Q: An arginine on one of the target's helices meets both a strand and a helix of the binder. The target is a nuclear transport factor 2 family protein from Pseudomonadota, and the binder is a 94-residue miniprotein.

Target: MRGAAMTRSSGTVARSLAAELWRLFDAGRFRDALPLLSEDFEAHWPNTRERIRSREDFIALNENYPGAWRCTVRRIEEYTEGVVTVTEIGDGKTGFFAVSFFTVRAGRIAAAEEYFGENGPPPFDRSAWAERY

Starting binder: GKITIKAVVDLQPDEFRLFLEVYFEDTFATFLGKTKEEPDEEFEEKLIKEIIEYLSEKEELSKEDIKEIKKQVKEAVKEFKKEVKEFKKELKKQ

This is the structural model for those sequences.
């Protein structure tokens, strides 16, 4: 037996943390996601130049976001500092994608940097080169 | 459908965590069980309940699907319990 192991699979833990967060958000269980975030958690939203300075504010913002939204994780990719998720968020009428870079430290999500792209028509007719799907 | 459950174990001195990565049809989700002691029957039953409730909202679960969920969770918790026991023994040597 090798020496005592404090953490057995932190890279795999990062993937699991992000997936659990989105499952809880999809189920509307926002407050249950709070302990997945570190006490010094902060989030950044470059699209709007907003900073969310606490995990409590992050959870509250998501809990109080107007509408009944469902979250579908389309992609999860691990990287050195944590995990990137691509999540489609929609209410059956409108939708958007969130690309979320989660930093994971000490078994918790310590930071999120998220980019949002709204679903919609192309900005001009470019069907000569691109096929809609 | 086929259900696949993959276990991810995270053992810290002050808390033991079991993540269950569940794949079924078009759904992927992860479920978390936490304990400061060896996992017990309540720990296992809570995870099973959460998985069934979540998947039932997204997919139709057959009786066979529910049986398979229970089987795979029970196996994962059994292995988790073994790892927790071994980890606690290693902590005592320190």

How do they fit together?

A: That arginine is the target's R23. The binder lays three strands across its helix, and the binder's first helix adds salt bridges from E50 to target R23 and R29, and from K58 to target D26. All structures and changes in binding here are computed, with none measured.

Q: Each step mutates the best design so far. What does V8Y/E57Q do?

A: It ranks far worse, with no reliable placement on the target. In the starting binder, V8 on the first strand rests against target T12 and V13, while E57 on the first helix only grazes target R70. Tyrosine may be too bulky here, though the lost charge could also matter.

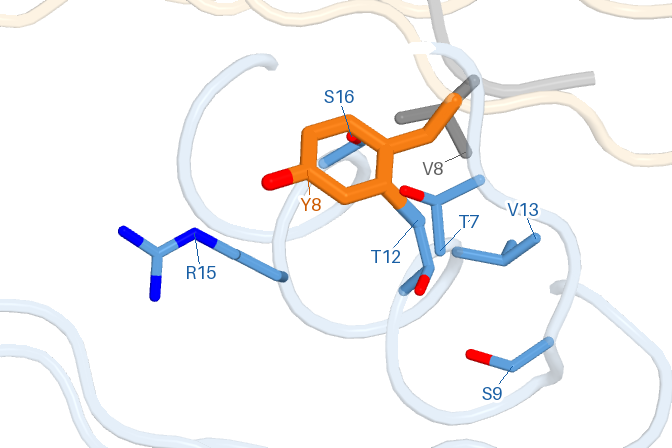
V8Y near target T12 and V13, with the old side chain gray, the new one orange and target residues blue. Each close-up shows one of several predicted models, with close polar atoms joined by dashes; some don't hold up in repeat predictions, and the text doesn't count them.

Q: And V8G/T30P?

A: The calculation strongly disfavors it and finds no convincing complex. Glycine removes the side chain that meets target T12 and V13. Binder T30, on the third strand, sits against target S16 and A19 and hydrogen-bonds through its backbone to R23. Proline lacks a backbone NH and distorts strands, so either mutation could be responsible.

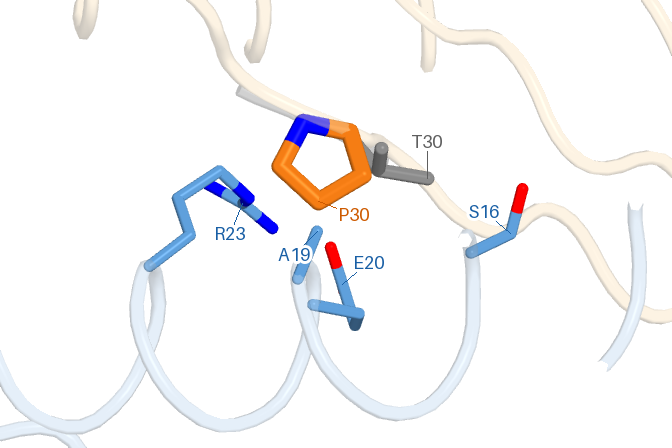
T30P beside target S16, A19, E20 and R23.

Q: What about K6E/T30V?

A: Predicted affinity increases, and both mutations are kept. Binder V30 retains threonine's contacts and also packs against target E20. Swapping a hydroxyl for a methyl plausibly suits this close fit against the helix. Position 6 has no lasting target contact, although its charge reversal may contribute.

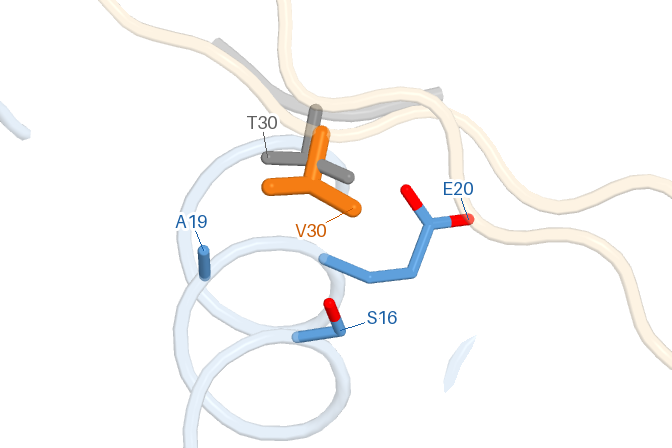
T30V against target S16, A19 and E20.

Q: How does E21D/K34G fare?

A: The ranking is essentially unchanged, so neither is adopted. On the binder's second strand, the shorter aspartate keeps the hydrogen bond to target S16 but loses the salt bridge to R15. Glycine gives up a glancing contact with target P35, and the binder shifts. The salt bridge appears dispensable.

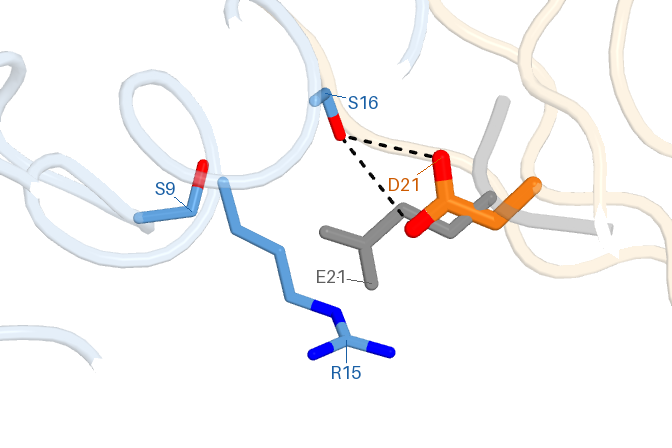
E21D near target R15 and S16.

Q: What happens with K58L/Q72R?

A: The modelled interaction gets weaker. Leucine cannot form the binder's salt bridge to target D26; it merely brushes R70, and the binder moves. Losing that bridge probably outweighs relief from having lysine near the positive R70. Position 72, on the binder's second helix, makes no steady contact either way.

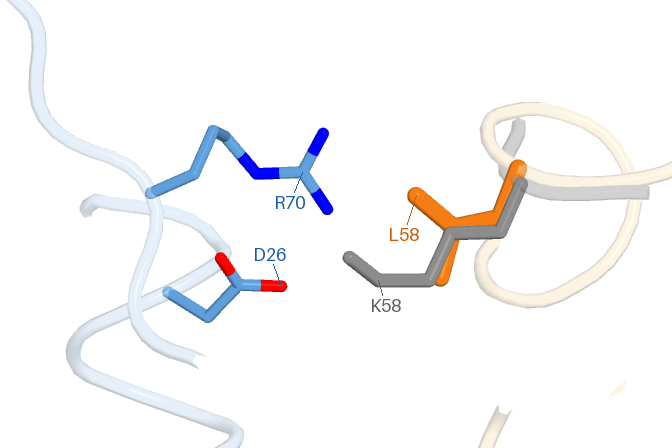
K58L near target D26 and R70.

Q: And A7S/V30H?

A: It is expected to hurt badly, and no dependable binding arrangement emerges. Binder A7 hardly reaches target A5, whereas V30 fits against S16, A19 and E20. A larger, polar ring in that space is the likelier cause.

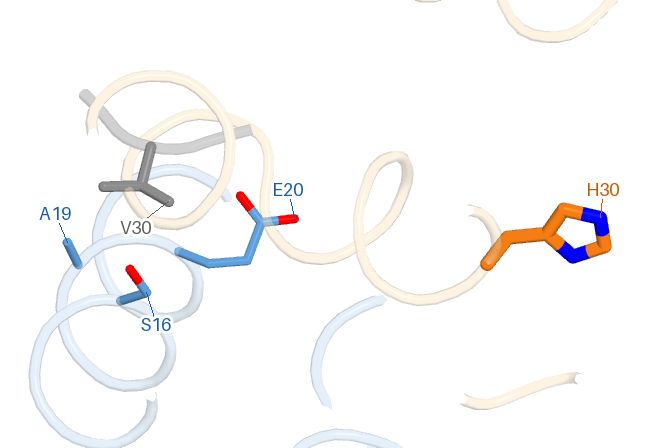
V30H laid onto the earlier design's pose, beside target S16, A19 and E20.

Q: What comes of R17L/F31L?

A: This ranks far worse, leaving the binder's position uncertain. Binder R17, on the second strand, hydrogen-bonds to the backbone of target G107, which a leucine side chain cannot do. Binder F31 lies against target R23, and leucine lacks its flat aromatic face. Either loss may matter.

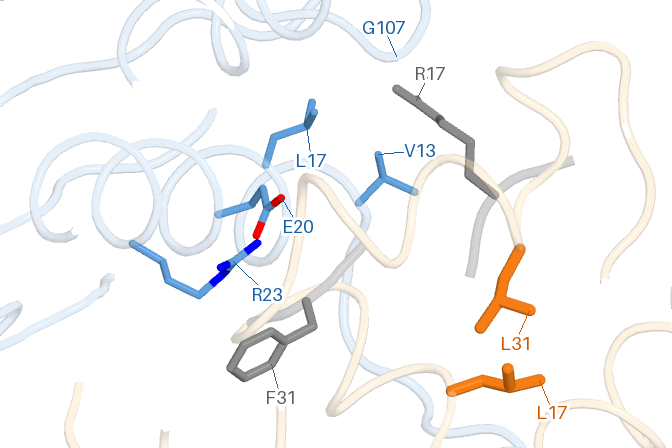
R17L/F31L laid onto the earlier design's pose, with target V13, L17, E20, R23 and G107.

Q: How about E6L/D10F?

A: Predicted affinity decreases. On the binder's first strand, F10 keeps aspartate's contact with target V13 and reaches G107, but the binder shifts and V8 loses its packing on T12 and V13. The new contact may not repay that loss. L6 stays clear of the target but removes a negative charge.

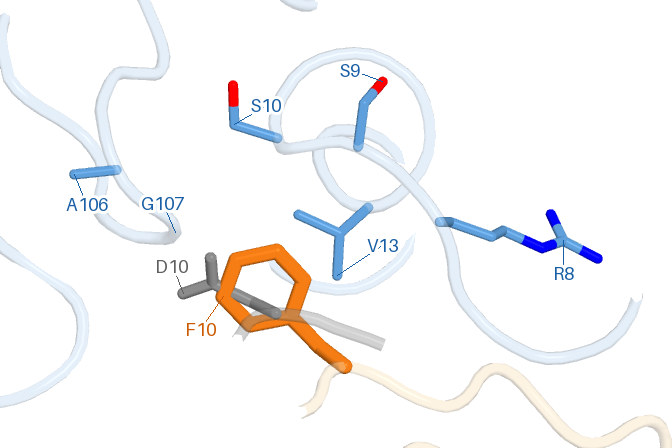
D10F near target V13, A106 and G107.

Q: And R17Q/K34A?

A: The calculation disfavors it heavily and cannot place the binder with confidence. Binder K34 only skims target P35, so suspicion falls on R17 and its bond to the G107 backbone. Glutamine can donate hydrogen bonds, but it is shorter and uncharged.

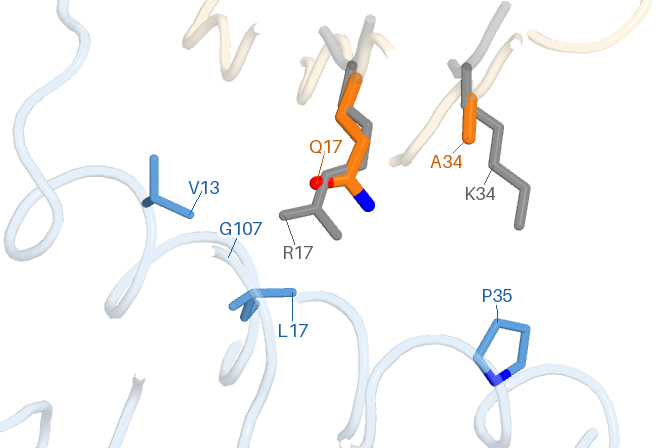
R17Q/K34A with target V13, L17, P35 and G107.

Q: What does F28Y/L32G do?

A: The modelled interaction gets much stronger, and this becomes the best design so far. On the binder's third strand, Y28 keeps the ring's contact with target A19, hydrogen-bonds to R15 and touches I76. G32 trades leucine's packing on target E20 for a backbone hydrogen bond to it. The binder shifts, and its F19 leaves target V13. The added hydroxyl and the room freed by glycine may both help.

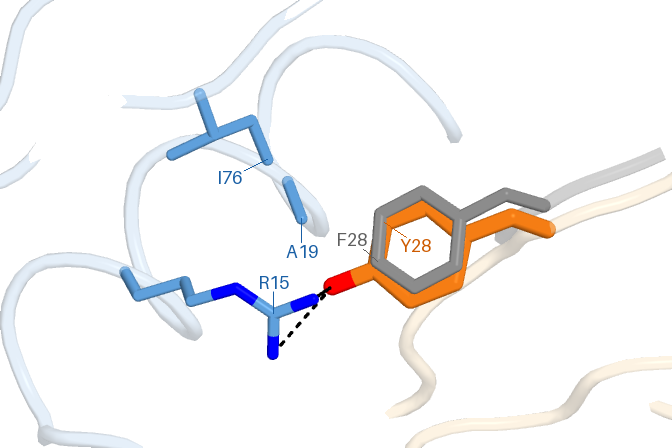
F28Y among target R15, A19 and I76.

Q: What about A29I/E68D?

A: It ranks worse. Binder position 29 packs against target R23 as either alanine or isoleucine, and position 68, on the second helix, has no steady contact. The contacts do not explain the drop.

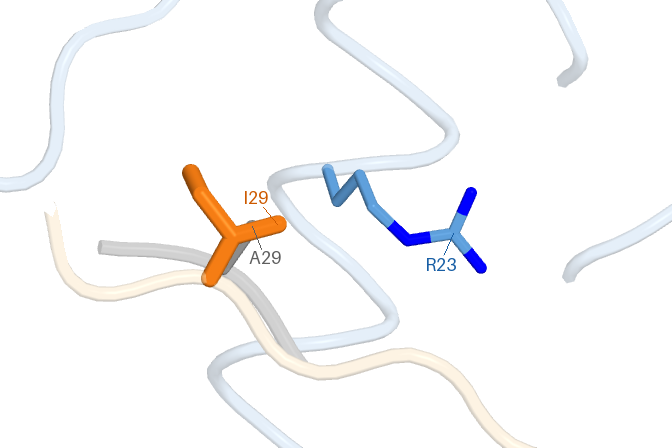
A29I beside target R23.

Q: And D10Y/F31Y?

A: This is expected to help, and both carry forward. Binder Y10 touches target V13 and G107, as phenylalanine did, but also hydrogen-bonds to the backbone of A106. Binder Y31 keeps the ring against target R23. The new bond is a plausible source of the gain, though the partner mutation and background also differ from the phenylalanine step.

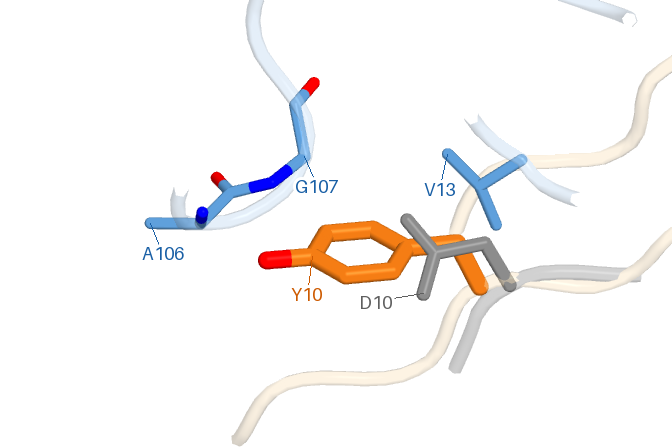
D10Y with target V13, A106 and G107.

Q: How does A29L/E83Q fare?

A: Predicted affinity falls sharply. Binder L29 still meets target R23, and position 83 makes no steady contact. The binder shifts, with Y28 regaining an intermittent contact with target I76. Nothing here clearly accounts for the loss, but the isoleucine and leucine results together suggest little spare room at 29.

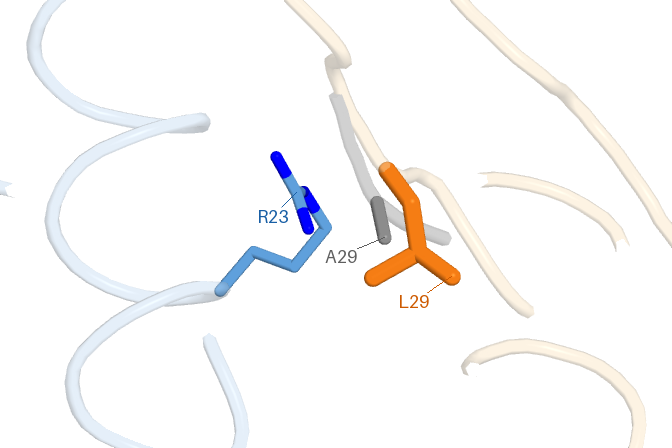
A29L beside target R23.

Q: What happens with Y10D/V30T?

A: Restoring these starting residues makes the modelled interaction much weaker. Binder D10 keeps target V13 but loses G107 and the bond to A106, while T30 loses its packing on E20. As the binder moves, Y28 also loses its bond to target R15. This supports the value of Y10 and V30 together, without separating them.

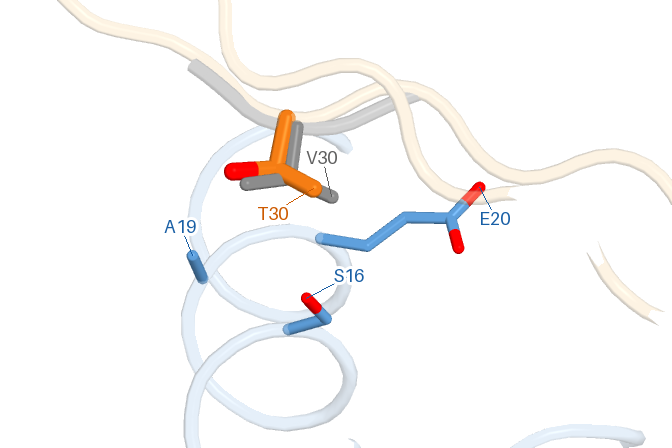
V30T against target S16, A19 and E20.

Q: And F24L/V30I?

A: It ranks far worse, with no trustworthy docked structure. Isoleucine's extra carbon may overfill valine's space against target S16, A19 and E20. Binder F24, on the second strand, has no steady target contact, but replacing it could disturb the binder's own fold.

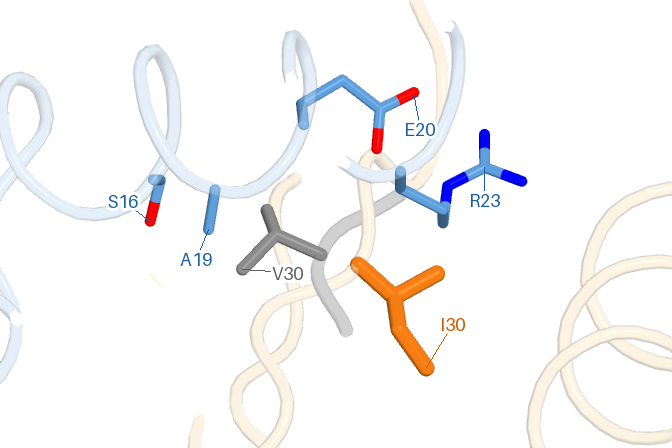
V30I near target S16, A19, E20 and R23.

Q: What about E15Y/Y28D?

A: It is strongly disfavored by the calculation, and the binder finds no clear position. Binder E15, on the second strand, forms a salt bridge with target R108 that tyrosine cannot replace. Aspartate at 28 removes the ring on target A19 and, despite its charge, may be too short to reach R15. Either could explain the result.

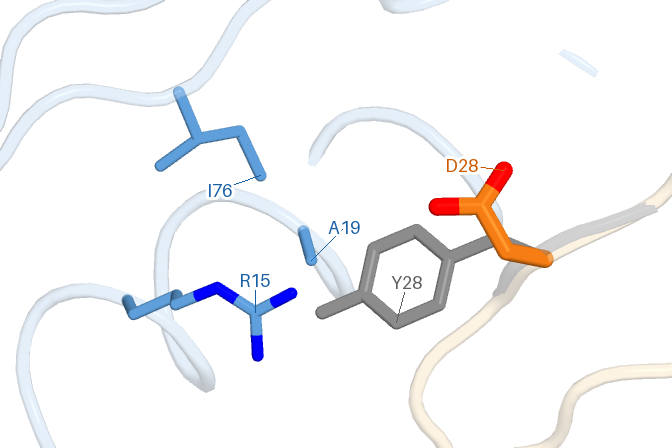
Y28D laid onto the earlier design's pose, with target R15, A19 and I76.

Q: Which design is best overall?

A: The one carrying K6E/D10Y/F28Y/T30V/F31Y/L32G. It ranks far better than the start, and its interface is predicted with confidence.

Final binder: GKITIEAVVYLQPDEFRLFLEVYFEDTYAVYGGKTKEEPDEEFEEKLIKEIIEYLSEKEELSKEDIKEIKKQVKEAVKEFKKEVKEFKKELKKQ

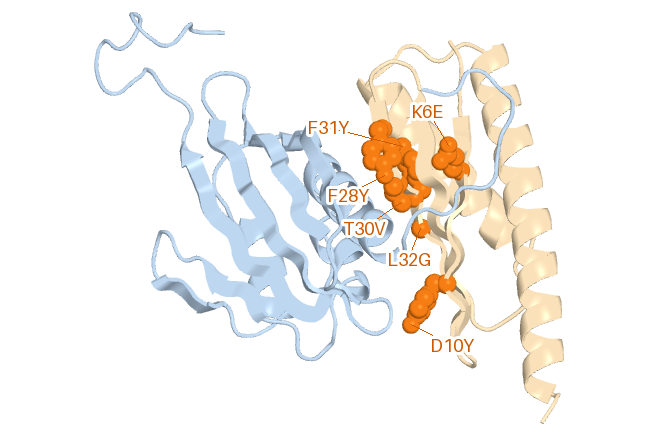
The whole final complex, with the target pale blue, the binder pale orange and side chains that differ from the start as orange spheres.

Q: So what does this target want from a binder?

A: The predictions favor a closely fitted third strand along the target helix. That means tyrosine at binder position 28 for target R15 and A19, alanine at 29 and an aromatic ring at 31 against R23, valine at 30 against S16, A19 and E20, and glycine at 32 with its backbone bonded to E20.

Nearby, they favor binder V8 against target V13, with Y10 and R17 reaching the backbone of the target's A106–G107 loop. Around the edge, the best design pairs binder E15 with target R108, E50 with R23 and R29, E57 with R70, and K58 with D26, which Y54 also hydrogen-bonds.

The calculations argue against larger side chains at binder positions 29 and 30, proline at 30, tyrosine or glycine at 8, and giving up R17, K58 or the ring at 28. Because the mutations come in pairs, each single-position preference remains an inference.